Client: The target is L-seryl-tRNA(Sec) selenium transferase from a mine drainage metagenome.

Target sequence: MLRLYRDPERLIQNLPTLRLLTRSAAEIEAVAKEILPVVVLGVSGHATVAIKSCHSQIGSGALPVNLLPSVCLAISPLIKGRGEGSALKKIDQAFRQLPVPILGRIADGAFCLDMRCLETGHVNEFIEQIRQLSII

Starting binder: QKGWEAVFNAMFDLLKKLIREADPKERKKLRHLRADLRQVHNFFRELGMSDKTIKRFVEMFEEKLDRILQ

Modelled complex:
Amino acid sequence: MLRLYRDPERLIQNLPTLRLLTRSAAEIEAVAKEILPVVVLGVSGHATVAIKSCHSQIGSGALPVNLLPSVCLAISPLIKGRGEGSALKKIDQAFRQLPVPILGRIADGAFCLDMRCLETGHVNEFIEQIRQLSII
Amino acid sequence: QKGWEAVFNAMFDLLKKLIREADPKERKKLRHLRADLRQVHNFFRELGMSDKTIKRFVEMFEEKLDRILQ
């Protein structure tokens, strides 16, 4: 911890929270595009996936909220109208029940995964979780 | 390079599973799978992968799916 302040220019690289906060939307989009085909196939038969611009909410609760430009995967159920809400809940629940849970937000009829939160070092773990996804 | 091998391996395994588990009676799900495969195809084209390479790896699954949907 204390050694991280020895070189100020490396501070951002050595503190995961600071790296997440300073990621550009372009960097986040690159991560989203890298994993898109796996997520599309992981939810195939239940939902469609689109890359969409969004905002990350930082400091929820105790601090002034900053909205950072971000990119999400918007996962929309194939079922529309009657049953759409239940289908959305099932998608959310499938991700939450993974061995390493993946948490998203339901917004505008989709289950949205903010890709700001996916660090480069965790992409393989994320892919492995998607391979285990089971939506009923 | 760093994550692309894992992406391709997962994609290939997911596609093999989806085709193996395909139920000919679930026509809507199979048509959606065909659309999803086209999305994956177009995505790799946008990344600069050659049409020849994409056809070689993706076309195999498209052909298998089309046979099931006959």

Consultant: Every structure and binding outcome here is a computed prediction, not a measurement.

Client: What does the first trial, L14→S in the binder, do?

Consultant: Predicted binding is far weaker. L14, on the binder's first helix, rests against the target's V38 and L41, and with serine no reliable pose emerges. A small polar side chain probably leaves that greasy patch uncovered. The starting design remains the reference, our best so far.

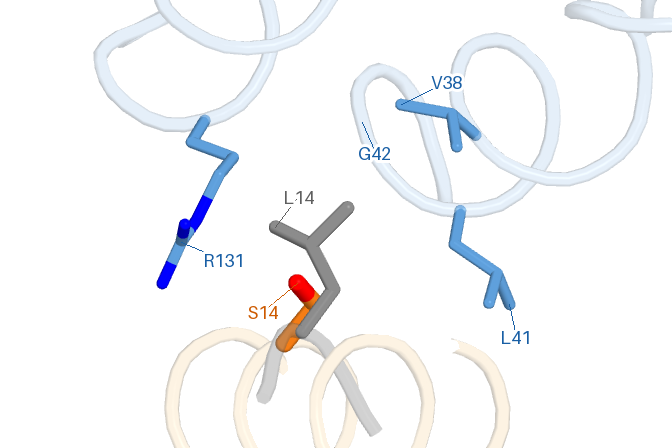
L14→S laid onto the earlier pose near target V38, L41, G42 and R131, with the old side chain gray, the new one orange and target residues blue. These views use one predicted model apiece and draw its polar contacts as dashes; the text follows the consensus of the predictions, so the two can differ.

Client: And L14→I?

Consultant: This is a better predicted binder and becomes the reference. Isoleucine keeps the target's L41 and trades V38 for R131. Binder V40 and F43 gain target V40 and L36 respectively, while binder L18 loosens from L41. Branching nearer the backbone may improve the fit while keeping the position hydrophobic.

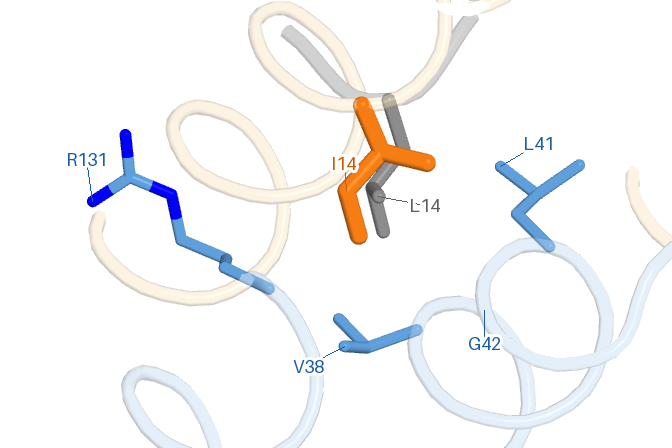
L14→I beside target V38, L41, G42 and R131.

Client: What about A10→K + L15→F?

Consultant: The pair makes a far poorer predicted binder. In the reference, A10 nestles against the target's V38 and R131, and L15 meets its L41. The variant cannot be placed with confidence. Lysine could be repelled by R131, or either larger side chain could crowd the interface.

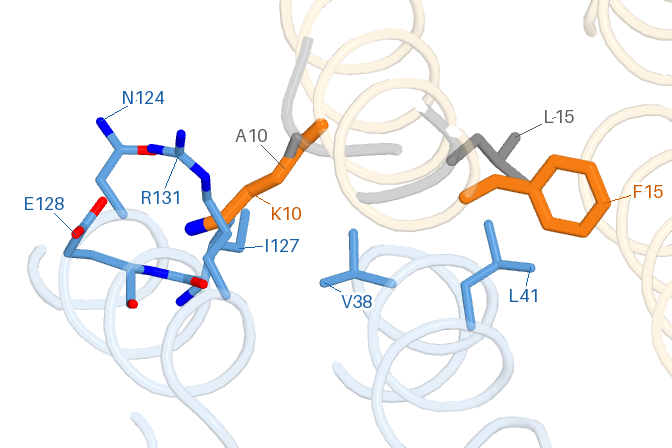
A10→K + L15→F laid onto the earlier pose near target V38, L41 and R131.

Client: On the second helix, how does L33→F + D36→N fare?

Consultant: Predicted binding is much weaker, with no dependable pose. Binder L33 only grazes the target's L41 and S44, whereas D36 lies against target V40 and hydrogen-bonds to S44. Added bulk or lost charge could be responsible.

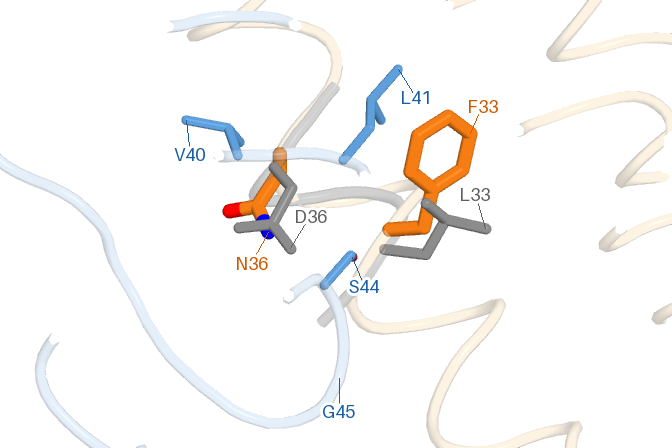
L33→F + D36→N near target V40, L41, S44 and G45.

Client: And I14→D + D36→T?

Consultant: That gives a far poorer predicted binder, again without a settled pose. Aspartate puts a charge where I14 covers the target's L41, which is probably costly even with target R131 nearby. Threonine may also miss D36's hydrogen bond to target S44.

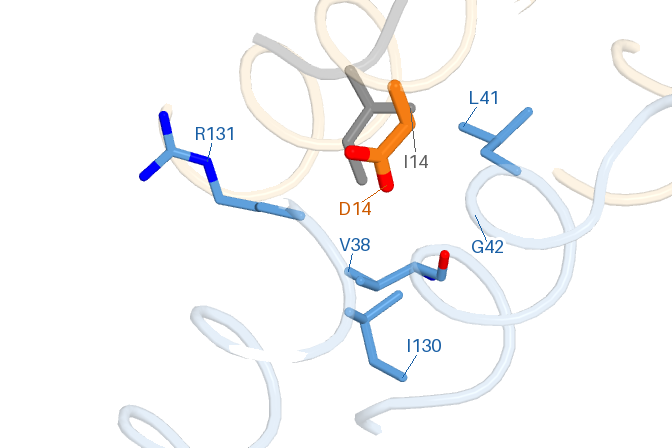
I14→D laid onto the earlier pose near target V38, L41 and R131.

Client: What happens with K17→R + L47→I?

Consultant: Predicted binding is stronger, and both replacements enter the reference. K17 has no lasting target contact, but arginine hydrogen-bonds to the backbone of target R131. Binder V7 also gains target P37. Position 47 makes no consistent contact before or after. Arginine's long reach is a plausible explanation, though neither replacement is tested alone.

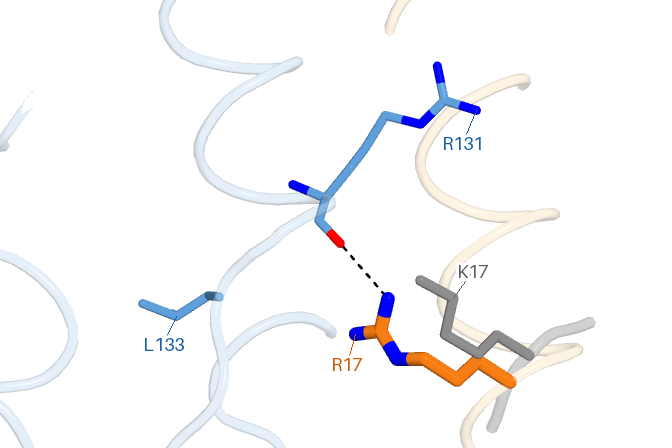
K17→R beside target R131 and L133.

Client: How about L18→K + H32→N?

Consultant: It is a poorer predicted binder. Lysine loses L18's faint touch on the target's L41 and S44, and position 32 moves from target L78 to G45. The binder shifts: its W4 and V7 release target E34, P37 and V38, while its I47 finds K33 and its R56 finds N124 and I127. The new contacts apparently fail to compensate.

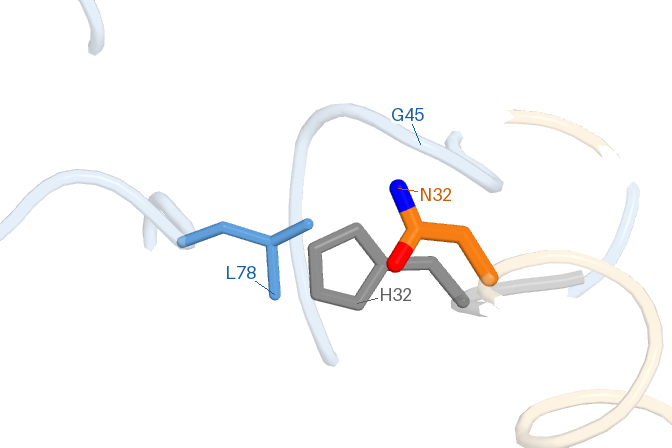
H32→N near target G45 and L78.

Client: And D36→N alone?

Consultant: Predicted binding is weaker. Asparagine preserves both the contact with target V40 and the hydrogen bond to S44, so its own contacts do not explain the result. Binder H32 gains target S44 and G45, but binder V7 loses P37 and V38, and A10 loses V38. Removing the charge may subtly reseat the helices.

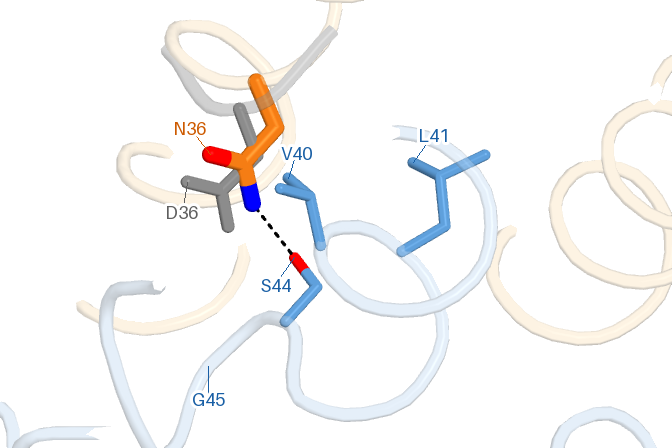
D36→N beside target V40, L41, S44 and G45.

Client: What does V7→I + F43→Y give?

Consultant: A much poorer predicted binder, whose placement is uncertain. In the reference, V7 fits against the target's P37 and V38, and F43 spreads over its K33, L36 and P37. Each replacement adds only a small group, so at least one site may have little spare room.

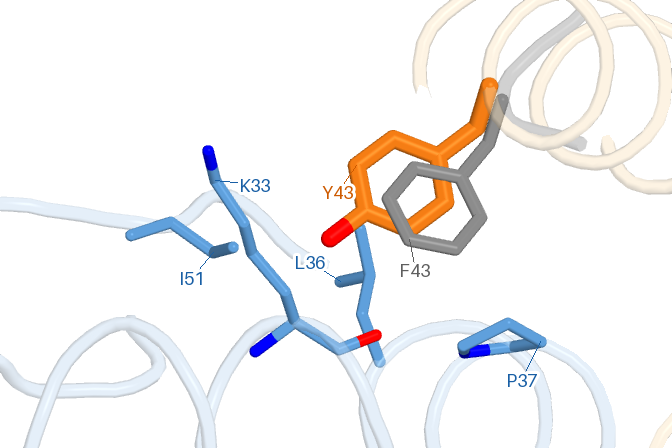
F43→Y near target K33, L36, P37 and I51.

Client: And W4→F + F43→Y?

Consultant: Predicted binding is far weaker. Tyrosine keeps F43's partners and adds a hydrogen bond to the backbone of target K33, but the smaller ring at position 4 loses target E34. The pose shifts, taking binder V7 and A10 off target V38. An extra hydrogen bond evidently guarantees nothing.

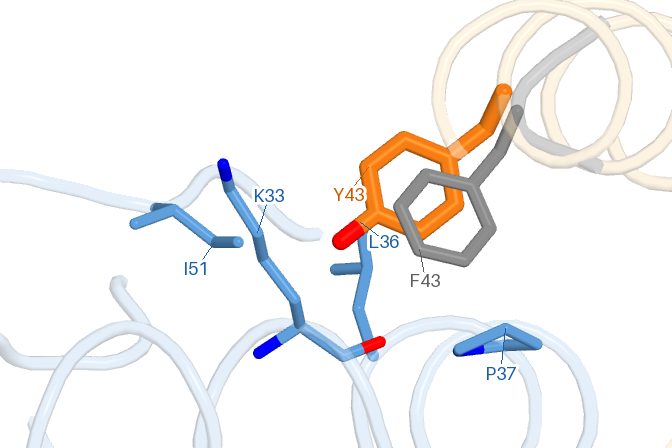
F43→Y beside target K33, L36, P37 and I51.

Client: What about A10→I + I14→F?

Consultant: This is a far poorer predicted binder. A10 meets the target's V38 and R131, and I14 its L41, G42 and R131, yet neither larger successor holds a contact. The pose changes, and binder W4 and V7 lose their partners too. The bulk probably pushes the first helix away.

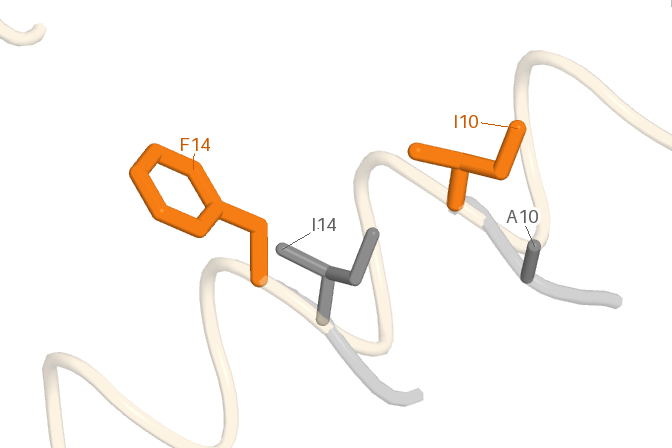
A10→I + I14→F with the old binder laid onto the new pose, and no target residue close enough to draw.

Client: How does R17→Y + F44→G do?

Consultant: Predicted binding is much weaker, and no trustworthy pose remains. The pair removes the arginine that bonds to target R131's backbone and the ring that touches target P37. Glycine may also destabilize the second helix.

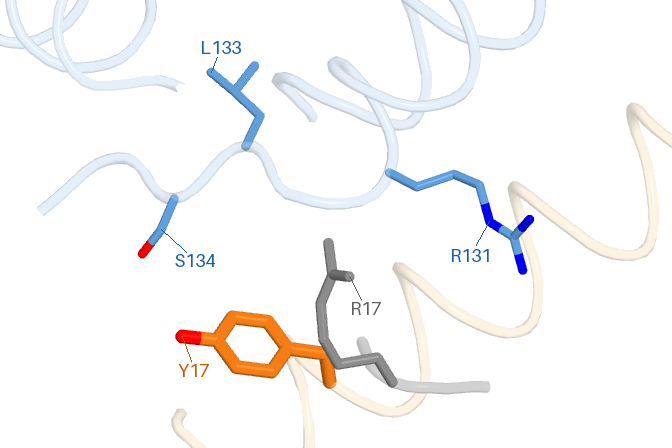
R17→Y laid onto the earlier pose near target R131, L133 and S134.

Client: And D36→E + F43→Q?

Consultant: The result is a far poorer predicted binder with no clear placement. Glutamate keeps the charge but may overshoot the target's S44, while glutamine offers polar cover for the hydrophobic target L36 and P37. Either could explain it.

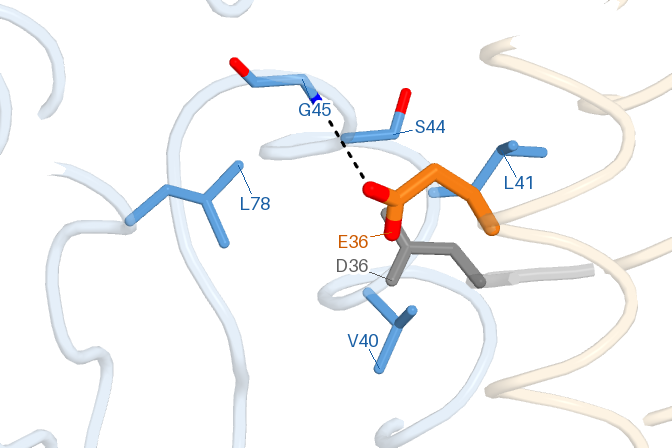
D36→E near target V40, S44, G45 and L78.

Client: What does K29→N do?

Consultant: Predicted binding is far weaker. Neither side chain holds a target contact, yet the binder shifts, its W4 and V7 leaving target E34, P37 and V38. Local contacts offer no explanation, though asparagine's lower helix propensity might matter.

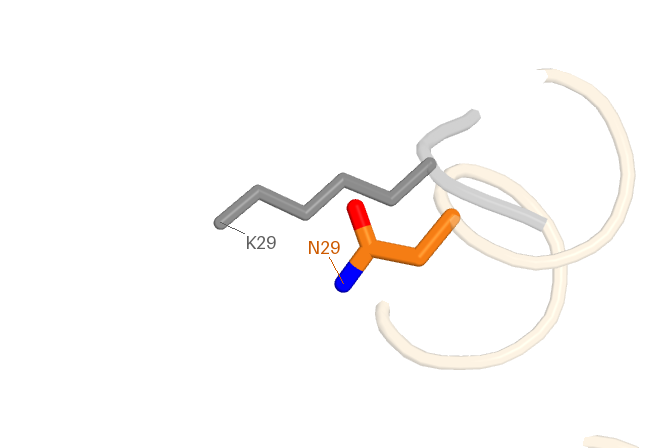
K29→N, with no target residue close enough to draw.

Client: And L33→F + F43→L?

Consultant: It is a much poorer predicted binder. Phenylalanine at 33 merely brushes target S44 and loses the slight touch on L41. Leucine at 43 retains target L36 and P37 but not K33. These modest losses hardly account for so large a drop.

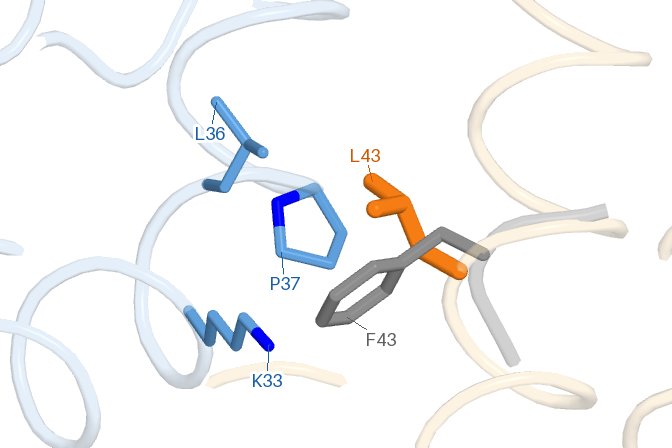
F43→L beside target K33, L36 and P37.

Client: What about Q39→L + V40→W?

Consultant: Predicted binding is far weaker, with no convincing pose. Leucine cannot reproduce Q39's hydrogen bond to the backbone of target V49. Binder V40 sits among the target's P37, V40 and L41, where tryptophan is probably too large.

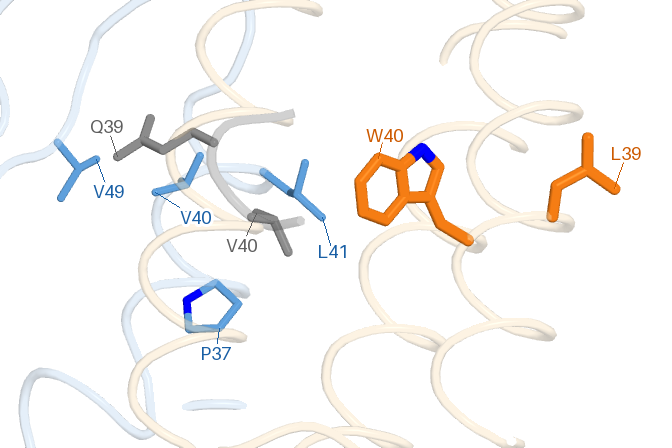
Q39→L + V40→W laid onto the earlier pose near target P37, V40, L41 and V49.

Client: And L33→M?

Consultant: That makes a far poorer predicted binder. Methionine presses on the target's L41, which leucine only skims, but the pose shifts. Binder R56 reaches target N124 and I127, while binder W4 and V7 lose E34, P37 and V38. The closer local contact seems to come at the first helix's expense.

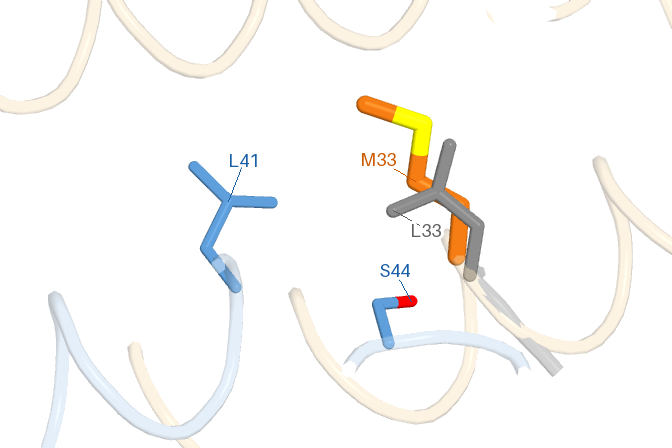
L33→M beside target L41 and S44.

Client: Which design comes out best overall?

Consultant: The one carrying L14→I + K17→R + L47→I. It is a far better predicted binder than the start, with a confidently modelled interface.

Final binder: QKGWEAVFNAMFDILKRLIREADPKERKKLRHLRADLRQVHNFFREIGMSDKTIKRFVEMFEEKLDRILQ

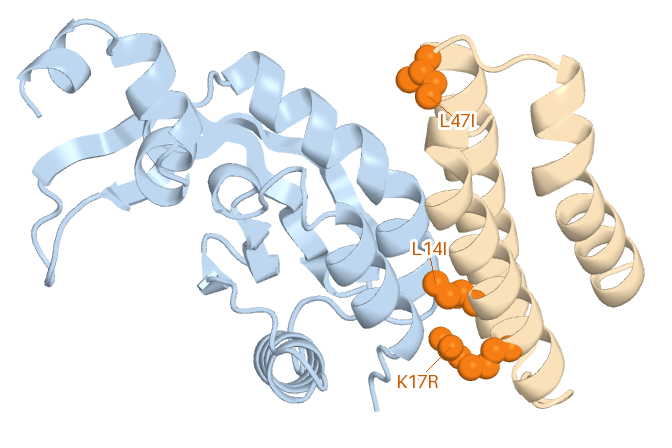
The whole final complex, with the target pale blue, the binder pale orange and side chains that differ from the start as orange spheres.

Client: So what does this target want from a binder?

Consultant: The predictions favor two helices covering the target's hydrophobic P37, V38, V40 and L41. On the binder's first helix, that means a medium aliphatic side chain at 14, preferably isoleucine, with compact V7 and A10, hydrophobic M11 and L15, and W4 against target E34. On the second, it means compact V40 and aromatic F43 and F44.

Polar binder residues line the edges: D13 forms a salt bridge with target R131, R17 bonds to that residue's backbone, D36 bonds to target S44, and Q39 to the backbone of target V49. Aspartate is favored over asparagine at 36.

The predictions argue against a polar side chain at binder position 14, extra bulk at the snug positions, and replacing K29 with asparagine or L33 with methionine, although many other replacements appear only in pairs. Above all, they disfavor gaining new contacts at the cost of the first helix's hold on target P37 and V38.